User: The target is a Streptococcus bacteriocin immunity protein: MDKRTEEILNKVYNLILDTEIHKNERDILLRYKTLLENTKNEQRVVMELSEALRQQAVSGIHSHKSMSPKVATFYKEIATYGELSKNLAQGLISFGITR

The starting binder is a nanobody: QVQLQESGGGLVQPGGSLRLSCAASGYLLRDNDMNWVRQAPGEGREWVSGINKKNNKTYYADSVKGRFTIARDNVKNTLYLLMDSLKSDDTAVYYCAREFPDDEGGDFGFYWGQGTQVTVSS

Predicted complex (target, then binder):
Amino acid sequence: MDKRTEEILNKVYNLILDTEIHKNERDILLRYKTLLENTKNEQRVVMELSEALRQQAVSGIHSHKSMSPKVATFYKEIATYGELSKNLAQGLISFGITR
Amino acid sequence: QVQLQESGGGLVQPGGSLRLSCAASGYLLRDNDMNWVRQAPGEGREWVSGINKKNNKTYYADSVKGRFTIARDNVKNTLYLLMDSLKSDDTAVYYCAREFPDDEGGDFGFYWGQGTQVTVSS
């Protein structure tokens, strides 16, 4: 596992331990923690995690639950790590700015 | 019911070493992802290290990488944390934690042992 993926996994573990994140966010993080640990394609799993958190954020707007601040910070970090995630990060940033 | 018992903590000078043990009963460690988590006075819990049940891969927080080693003895059903080059920032209660990735009834992250105190003081 490369150093970037190890940093991501460390942040995932600490977010799971955070008592203030939402249940649905913790469920996503627990699932993807296991996928990250077991995959041969870590970058693809990180991109899937980013997409899952994005979809949860969209659902949270409709149900009056915004993305937790620490999860949002983490999302921005993983969305900017690779060129493939750049357009998704810009789209989510524009969506969040629109309020 | 999960039963985890940590031991091996104590007072040590900076640069010293300790070996923590976690004895498990009621389930097999080889069938579970296992972790060490610590909590310093007045702080939240911090993940330290994990060992994956599949392929026995080990993972470490950046703050301990190169200094700490997680190990599992499946015969003794015991988890270890070997700590070298201890610093004052390592002072905490250390918990052995079992992951619950399948939760049919709600949110589960981890079951915790009772903890063992590690104090690094000059």

Where does it sit?

Expert: All structures and outcomes here are computed predictions, not measurements. Numbering runs sequentially along each chain, not by an antibody scheme.

The nanobody covers a mostly helical surface. Its framework residues Val37, Trp47 and Trp112, with Phe110 of CDR3, meet a hydrophobic patch formed by target Tyr13, Ile16 and Leu17. CDR2 hydrogen bonds to target Glu37, and salt bridges reach target Glu6, Lys23 and Lys33.

User: The first design mutates binder tyrosine 59 to serine and aspartate 107 to threonine. Tyr59, in CDR2, rests against target Met1, Leu9 and Glu37 and hydrogen bonds to the Glu37 backbone. Asp107, in CDR3, forms a salt bridge with target Lys23. What happens?

Expert: It ranks worse than the start, with no reliable pose. Losing the ring, the charge or both could be responsible.

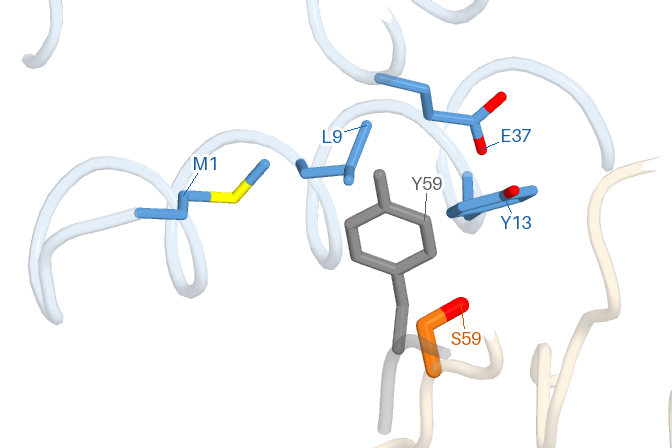
Tyrosine 59 to serine, with the old side chain gray, the new one orange, and target Met1, Leu9, Tyr13 and Glu37 blue. Here and below, any dashes link polar atoms that lie close in one sampled model; a bond that most other predictions lack is treated as absent in the text.

User: What about tyrosine 59 to glutamate with glutamate 99 to glutamine? In CDR3, Glu99 makes a salt bridge to target Lys33.

Expert: This ranks worse too, and its placement is uncertain. A new acid may repel target Glu37, while glutamine cannot keep the salt bridge.

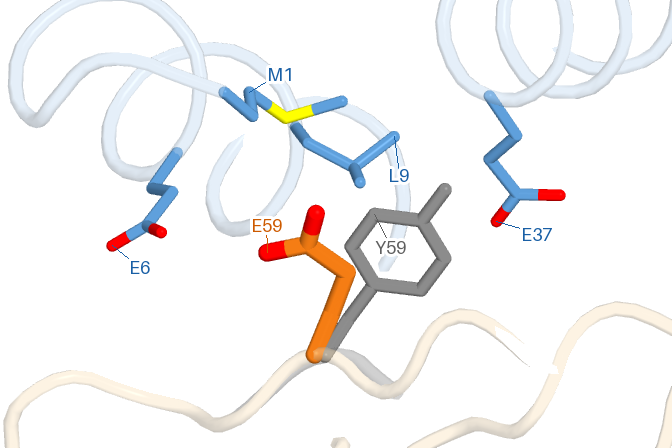
Tyrosine 59 to glutamate, overlaid on the earlier pose, with target Met1, Glu6, Leu9 and Glu37.

User: And proline 101 to phenylalanine? This CDR3 proline has no consistent target contact.

Expert: The design ranks worse, so the start remains the running best. There is no dependable pose to explain why.

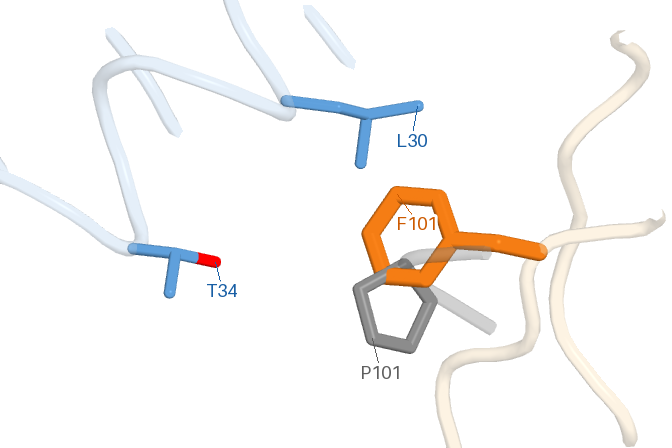
Proline 101 to phenylalanine, overlaid on the earlier pose, with target Leu30 and Thr34.

User: Lys54 in CDR2 only grazes target Asn38. How does lysine 54 to glutamate fare?

Expert: It ranks better and is carried forward. Glu54 settles against target Asn38, perhaps because a shorter side chain that accepts hydrogen bonds suits that amide.

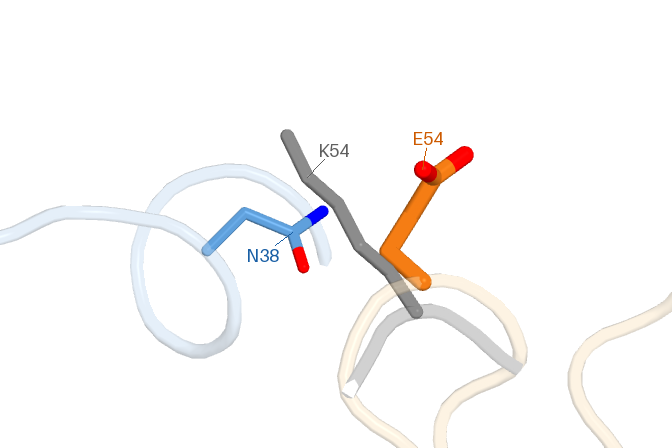
Lysine 54 to glutamate, with target Asn38.

User: Next come tyrosine 59 to asparagine and glutamate 99 to isoleucine. The tyrosine touches target Met1, Leu9 and Glu37, and the glutamate pairs with target Lys33.

Expert: Together they rank worse than the running best, leaving the pose in doubt. Aromatic packing and a salt bridge are probably both lost, but their effects cannot be separated.

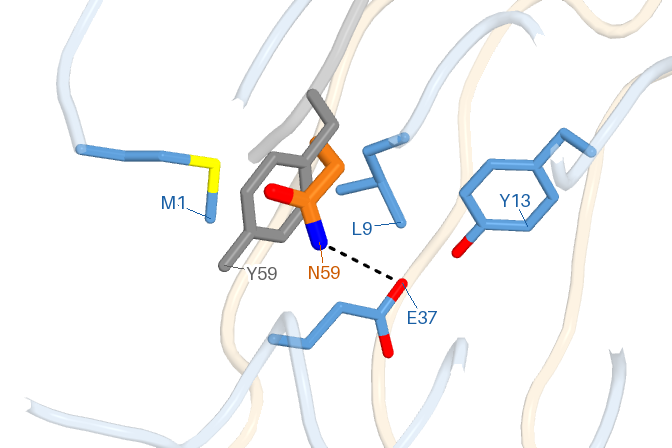
Tyrosine 59 to asparagine, with target Met1, Leu9, Tyr13 and Glu37.

User: Phe108 in CDR3 lies against target Thr19 and Arg26. What does phenylalanine 108 to glycine do?

Expert: The design ranks better and becomes the running best. Gly108 just brushes target Arg26, Asp27 and Leu30, while binder Phe110 gains contact with target Tyr13. Removing the bulky ring may let the loop seat more comfortably.

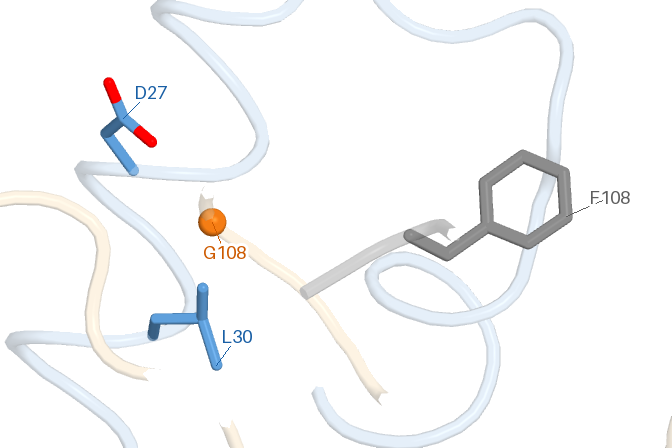
Phenylalanine 108 to glycine, with the old binder overlaid on the new pose beside target Asp27 and Leu30.

User: Phe110 now touches target Tyr13, Ile16 and Leu17. What about phenylalanine 110 to tryptophan?

Expert: That ranks far worse. Tryptophan reaches the same residues, so the contacts alone do not explain it. The larger ring may fit the patch less well.

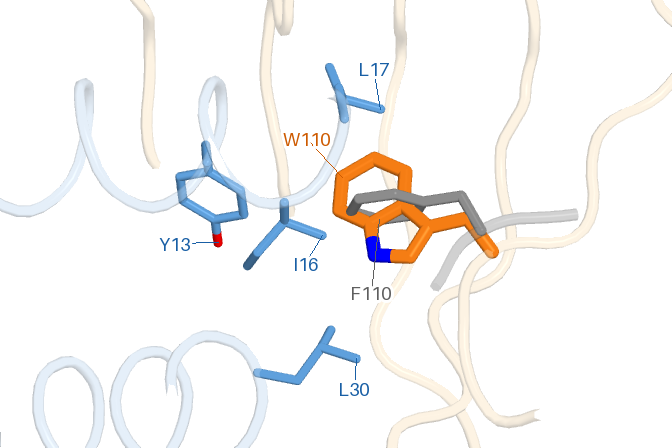
Phenylalanine 110 to tryptophan, with target Tyr13, Ile16, Leu17 and Leu30.

User: And leucine 28 to proline, at a CDR1 position with no lasting target contact?

Expert: It ranks about the same and is not kept. Proline also stays off the target, which probably explains the indifference.

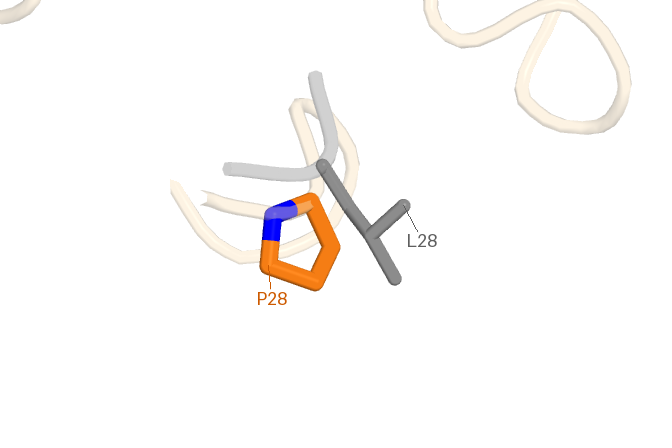
Leucine 28 to proline, with no target residue close enough to draw.

User: Another design combines tyrosine 59 to lysine with phenylalanine 110 to serine. Tyr59 contacts target Leu9 and Glu37, and Phe110 covers the hydrophobic patch.

Expert: This pair ranks far worse, and the binder cannot be placed with confidence. Trading both rings for polar side chains plausibly strips packing from separate parts of the site.

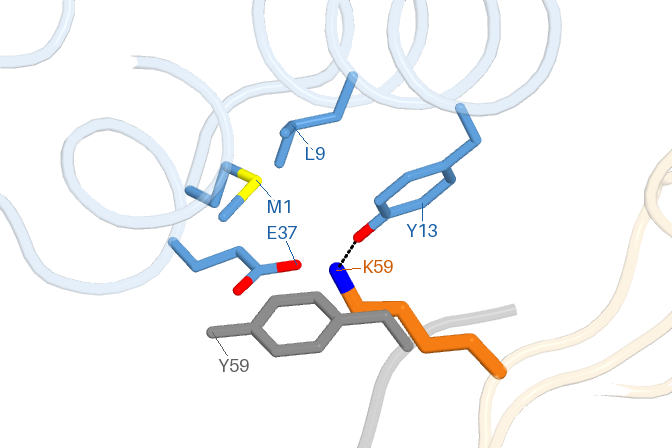
Tyrosine 59 to lysine, with target Met1, Leu9, Tyr13 and Glu37.

User: Asn55 in CDR2 hydrogen bonds to target Asn38 and the backbone of target Glu37. What follows from asparagine 55 to glycine?

Expert: The result ranks far worse. Gly55 holds no stable contact, and the pose shifts. Binder Asn52 loses its hydrogen bonds to target Glu37 and Asn38, and binder Tyr59 loses its bond to the Glu37 backbone. Asn55 appears to support a whole polar network.

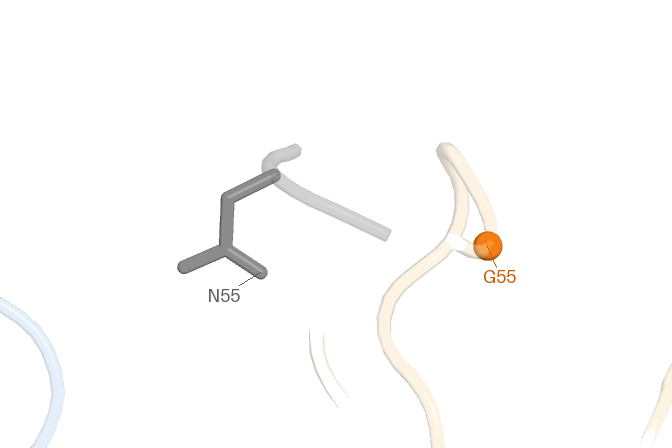
Asparagine 55 to glycine, with the old binder overlaid on the new pose.

User: How about phenylalanine 110 to leucine, replacing the ring against target Tyr13, Ile16 and Leu17?

Expert: It ranks far worse, without a trustworthy pose. Leucine is hydrophobic too, so the patch seems to prefer phenylalanine's particular size and flat shape.

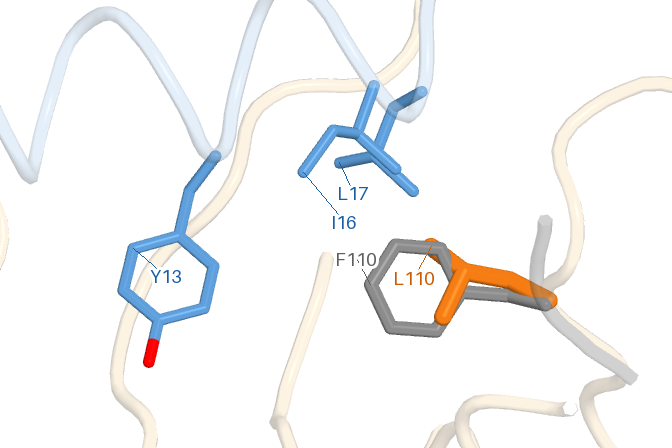
Phenylalanine 110 to leucine, with target Tyr13, Ile16 and Leu17.

User: And glutamate 99 to tyrosine with phenylalanine 110 to isoleucine? The old residues meet target Lys33 and the hydrophobic patch, respectively.

Expert: Again the design ranks far worse, and no clear pose emerges. Tyrosine lacks the charge and isoleucine the flat ring; either loss could matter.

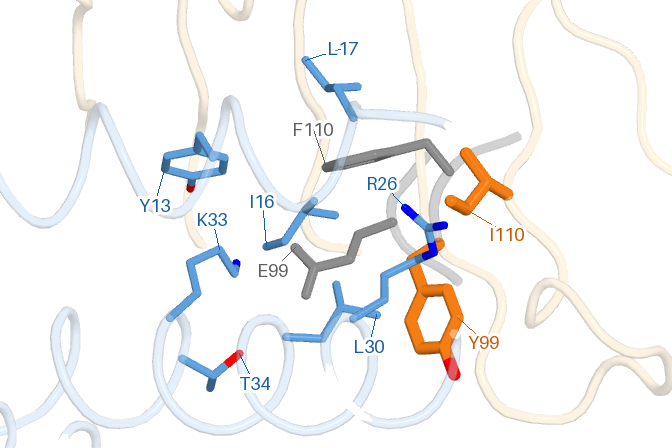
Glutamate 99 to tyrosine and phenylalanine 110 to isoleucine, overlaid on the earlier pose, with target residues including Tyr13, Leu17 and Lys33.

User: Pro101 still has no regular target contact. What does proline 101 to phenylalanine do in the running best?

Expert: Here it ranks better and is kept. Phe101 lies against target Leu30 and Arg31, probably adding nonpolar packing. The same mutation ranks worse in the starting design, so its benefit seems to depend on Glu54, Gly108 or both. Gly108, in the same loop, may make room.

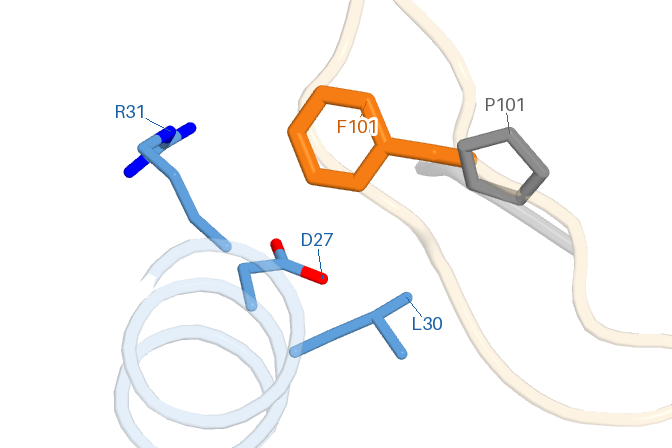
Proline 101 to phenylalanine, with target Asp27, Leu30 and Arg31.

User: Now take aspartate 103 to glutamate with phenylalanine 110 to leucine. Asp103 in CDR3 has no steady partner on the target, while Phe110 touches target Ile16 and Leu17.

Expert: The combination ranks worse. Glu103 stays free and Leu110 keeps those contacts, but binder Asn52 loses its hydrogen bond to target Asn38, and binder Phe101 leaves target Arg31. Given its earlier result, leucine is the likelier cause, though it is not isolated here.

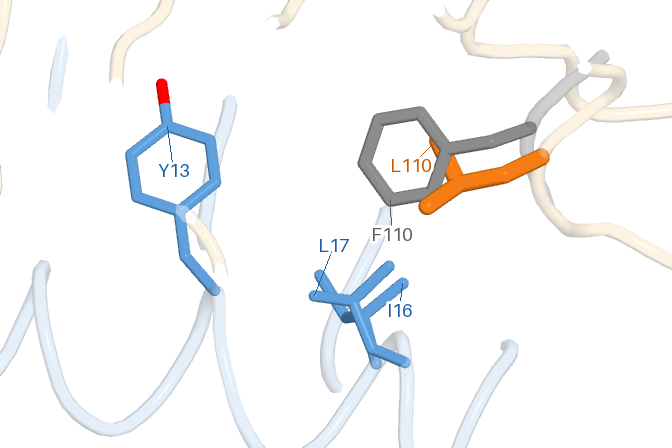
Phenylalanine 110 to leucine, with target Tyr13, Ile16 and Leu17.

User: Binder Asp107 pairs with target Lys23 but also sits near target Asp27. What about aspartate 107 to asparagine?

Expert: The ranking is essentially unchanged, so Asp107 stays. Asn107 makes no persistent contact. Losing the salt bridge may be offset by relief from repulsion between the acids.

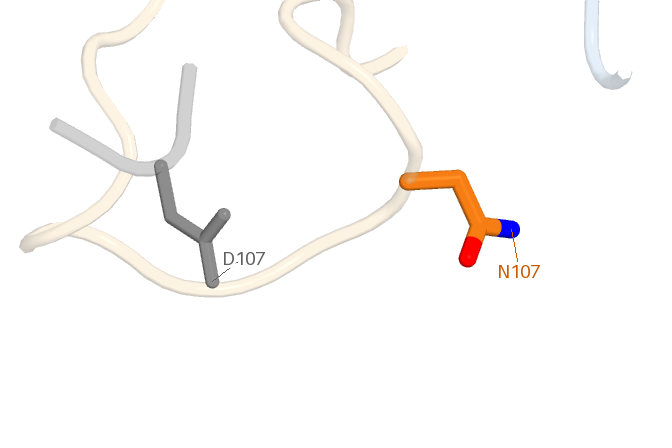
Aspartate 107 to asparagine, with the old binder overlaid on the new pose.

User: What if leucine 28 to proline accompanies phenylalanine 110 to leucine? Leu28 is off the interface, and Phe110 rests on target Ile16 and Leu17.

Expert: That design ranks far worse. Pro28 remains out of contact, and Leu110 only skims target Leu17. Since the proline alone makes little difference in an earlier design, poorer packing at 110 is the likely reason.

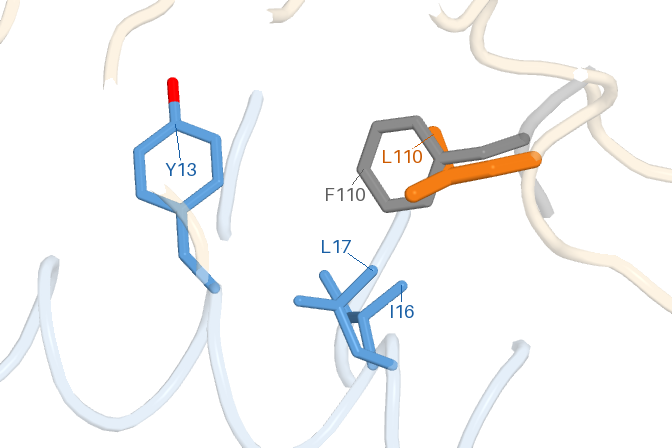
Phenylalanine 110 to leucine, with target Tyr13, Ile16 and Leu17.

User: How do lysine 53 to histidine in CDR2 and glycine 105 to threonine in CDR3 fare? Neither old residue consistently touches the target.

Expert: They rank better, and both join the running best. Neither new residue makes a steady contact, but binder Glu99 gains packing against target Leu30. An indirect effect on loop shape is possible, and neither mutation can be credited alone.

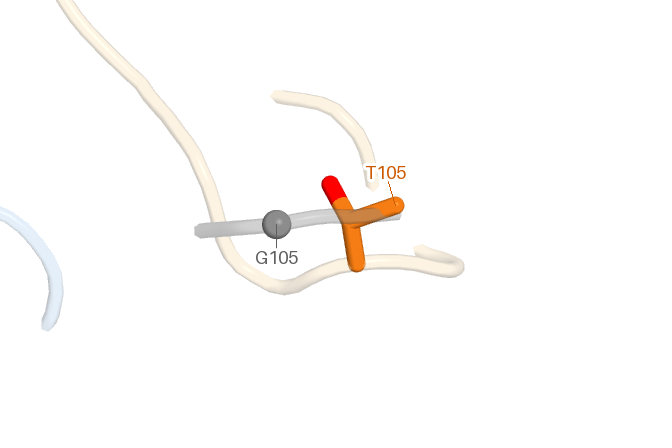
Glycine 105 to threonine, with no target residue close enough to draw.

User: And asparagine 32 to alanine? Asn32, in CDR1, also lacks a stable target contact.

Expert: It ranks about level with the running best and is not adopted. Ala32 stays off the target too. Binder Glu99 loses its contact with target Leu30, suggesting that this contact alone counts for little.

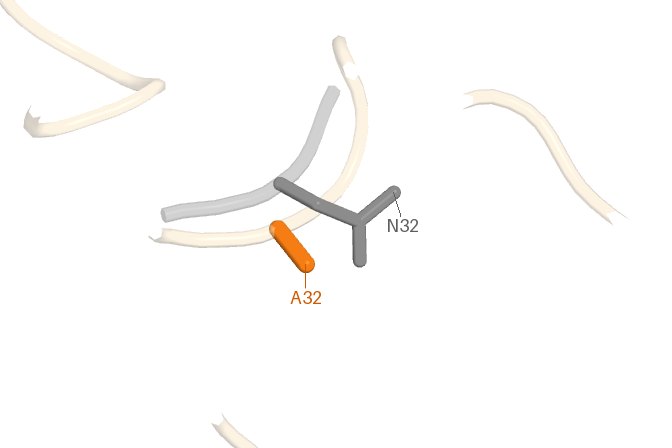
Asparagine 32 to alanine, with no target residue close enough to draw.

User: Which design is best overall?

Expert: It carries lysine 53 to histidine, lysine 54 to glutamate, proline 101 to phenylalanine, glycine 105 to threonine and phenylalanine 108 to glycine. It ranks far better than the start, with a confidently predicted interface.

Its sequence is: QVQLQESGGGLVQPGGSLRLSCAASGYLLRDNDMNWVRQAPGEGREWVSGINHENNKTYYADSVKGRFTIARDNVKNTLYLLMDSLKSDDTAVYYCAREFFDDETGDGGFYWGQGTQVTVSS

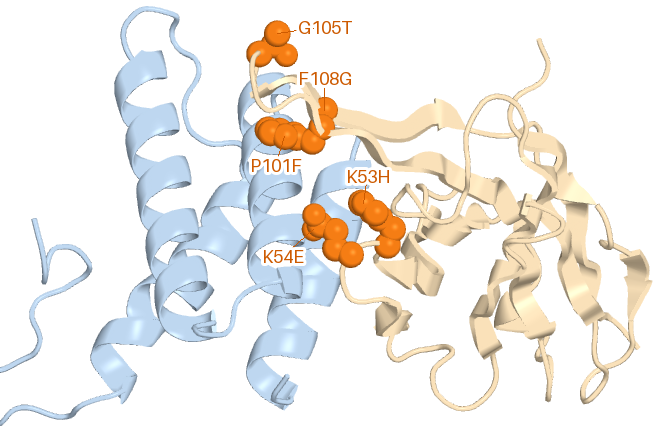
The final complex, with the target pale blue, the binder pale orange and side chains that differ from the start as orange spheres.

User: What does this target want from a binder?

Expert: The predictions favor hydrophobic cover over target Tyr13, Ile16 and Leu17, supplied by binder Val37, Trp47, Trp112 and Phe110. In CDR2 they favor hydrogen bonding side chains, with Asn52, Glu54 and Asn55 gathered around target Glu37 and Asn38. In CDR3 they favor glycine at 108, whose backbone bonds to target Asp27 in the final design. With Glu54 and Gly108 present, they also favor phenylalanine at 101, which ends up against target Asp27 and Arg31.

Binder Tyr59, against target Leu9 and Glu37, and binder Glu99, paired with target Lys33, look worth keeping, although neither is mutated alone. The charge at binder position 107 seems dispensable, and positions 28 and 32 tolerate the replacements tried.

The clearest things to avoid in the binder, according to the predictions, are glycine at 55 and replacing Phe110 with either a larger ring or a smaller, nonaromatic side chain.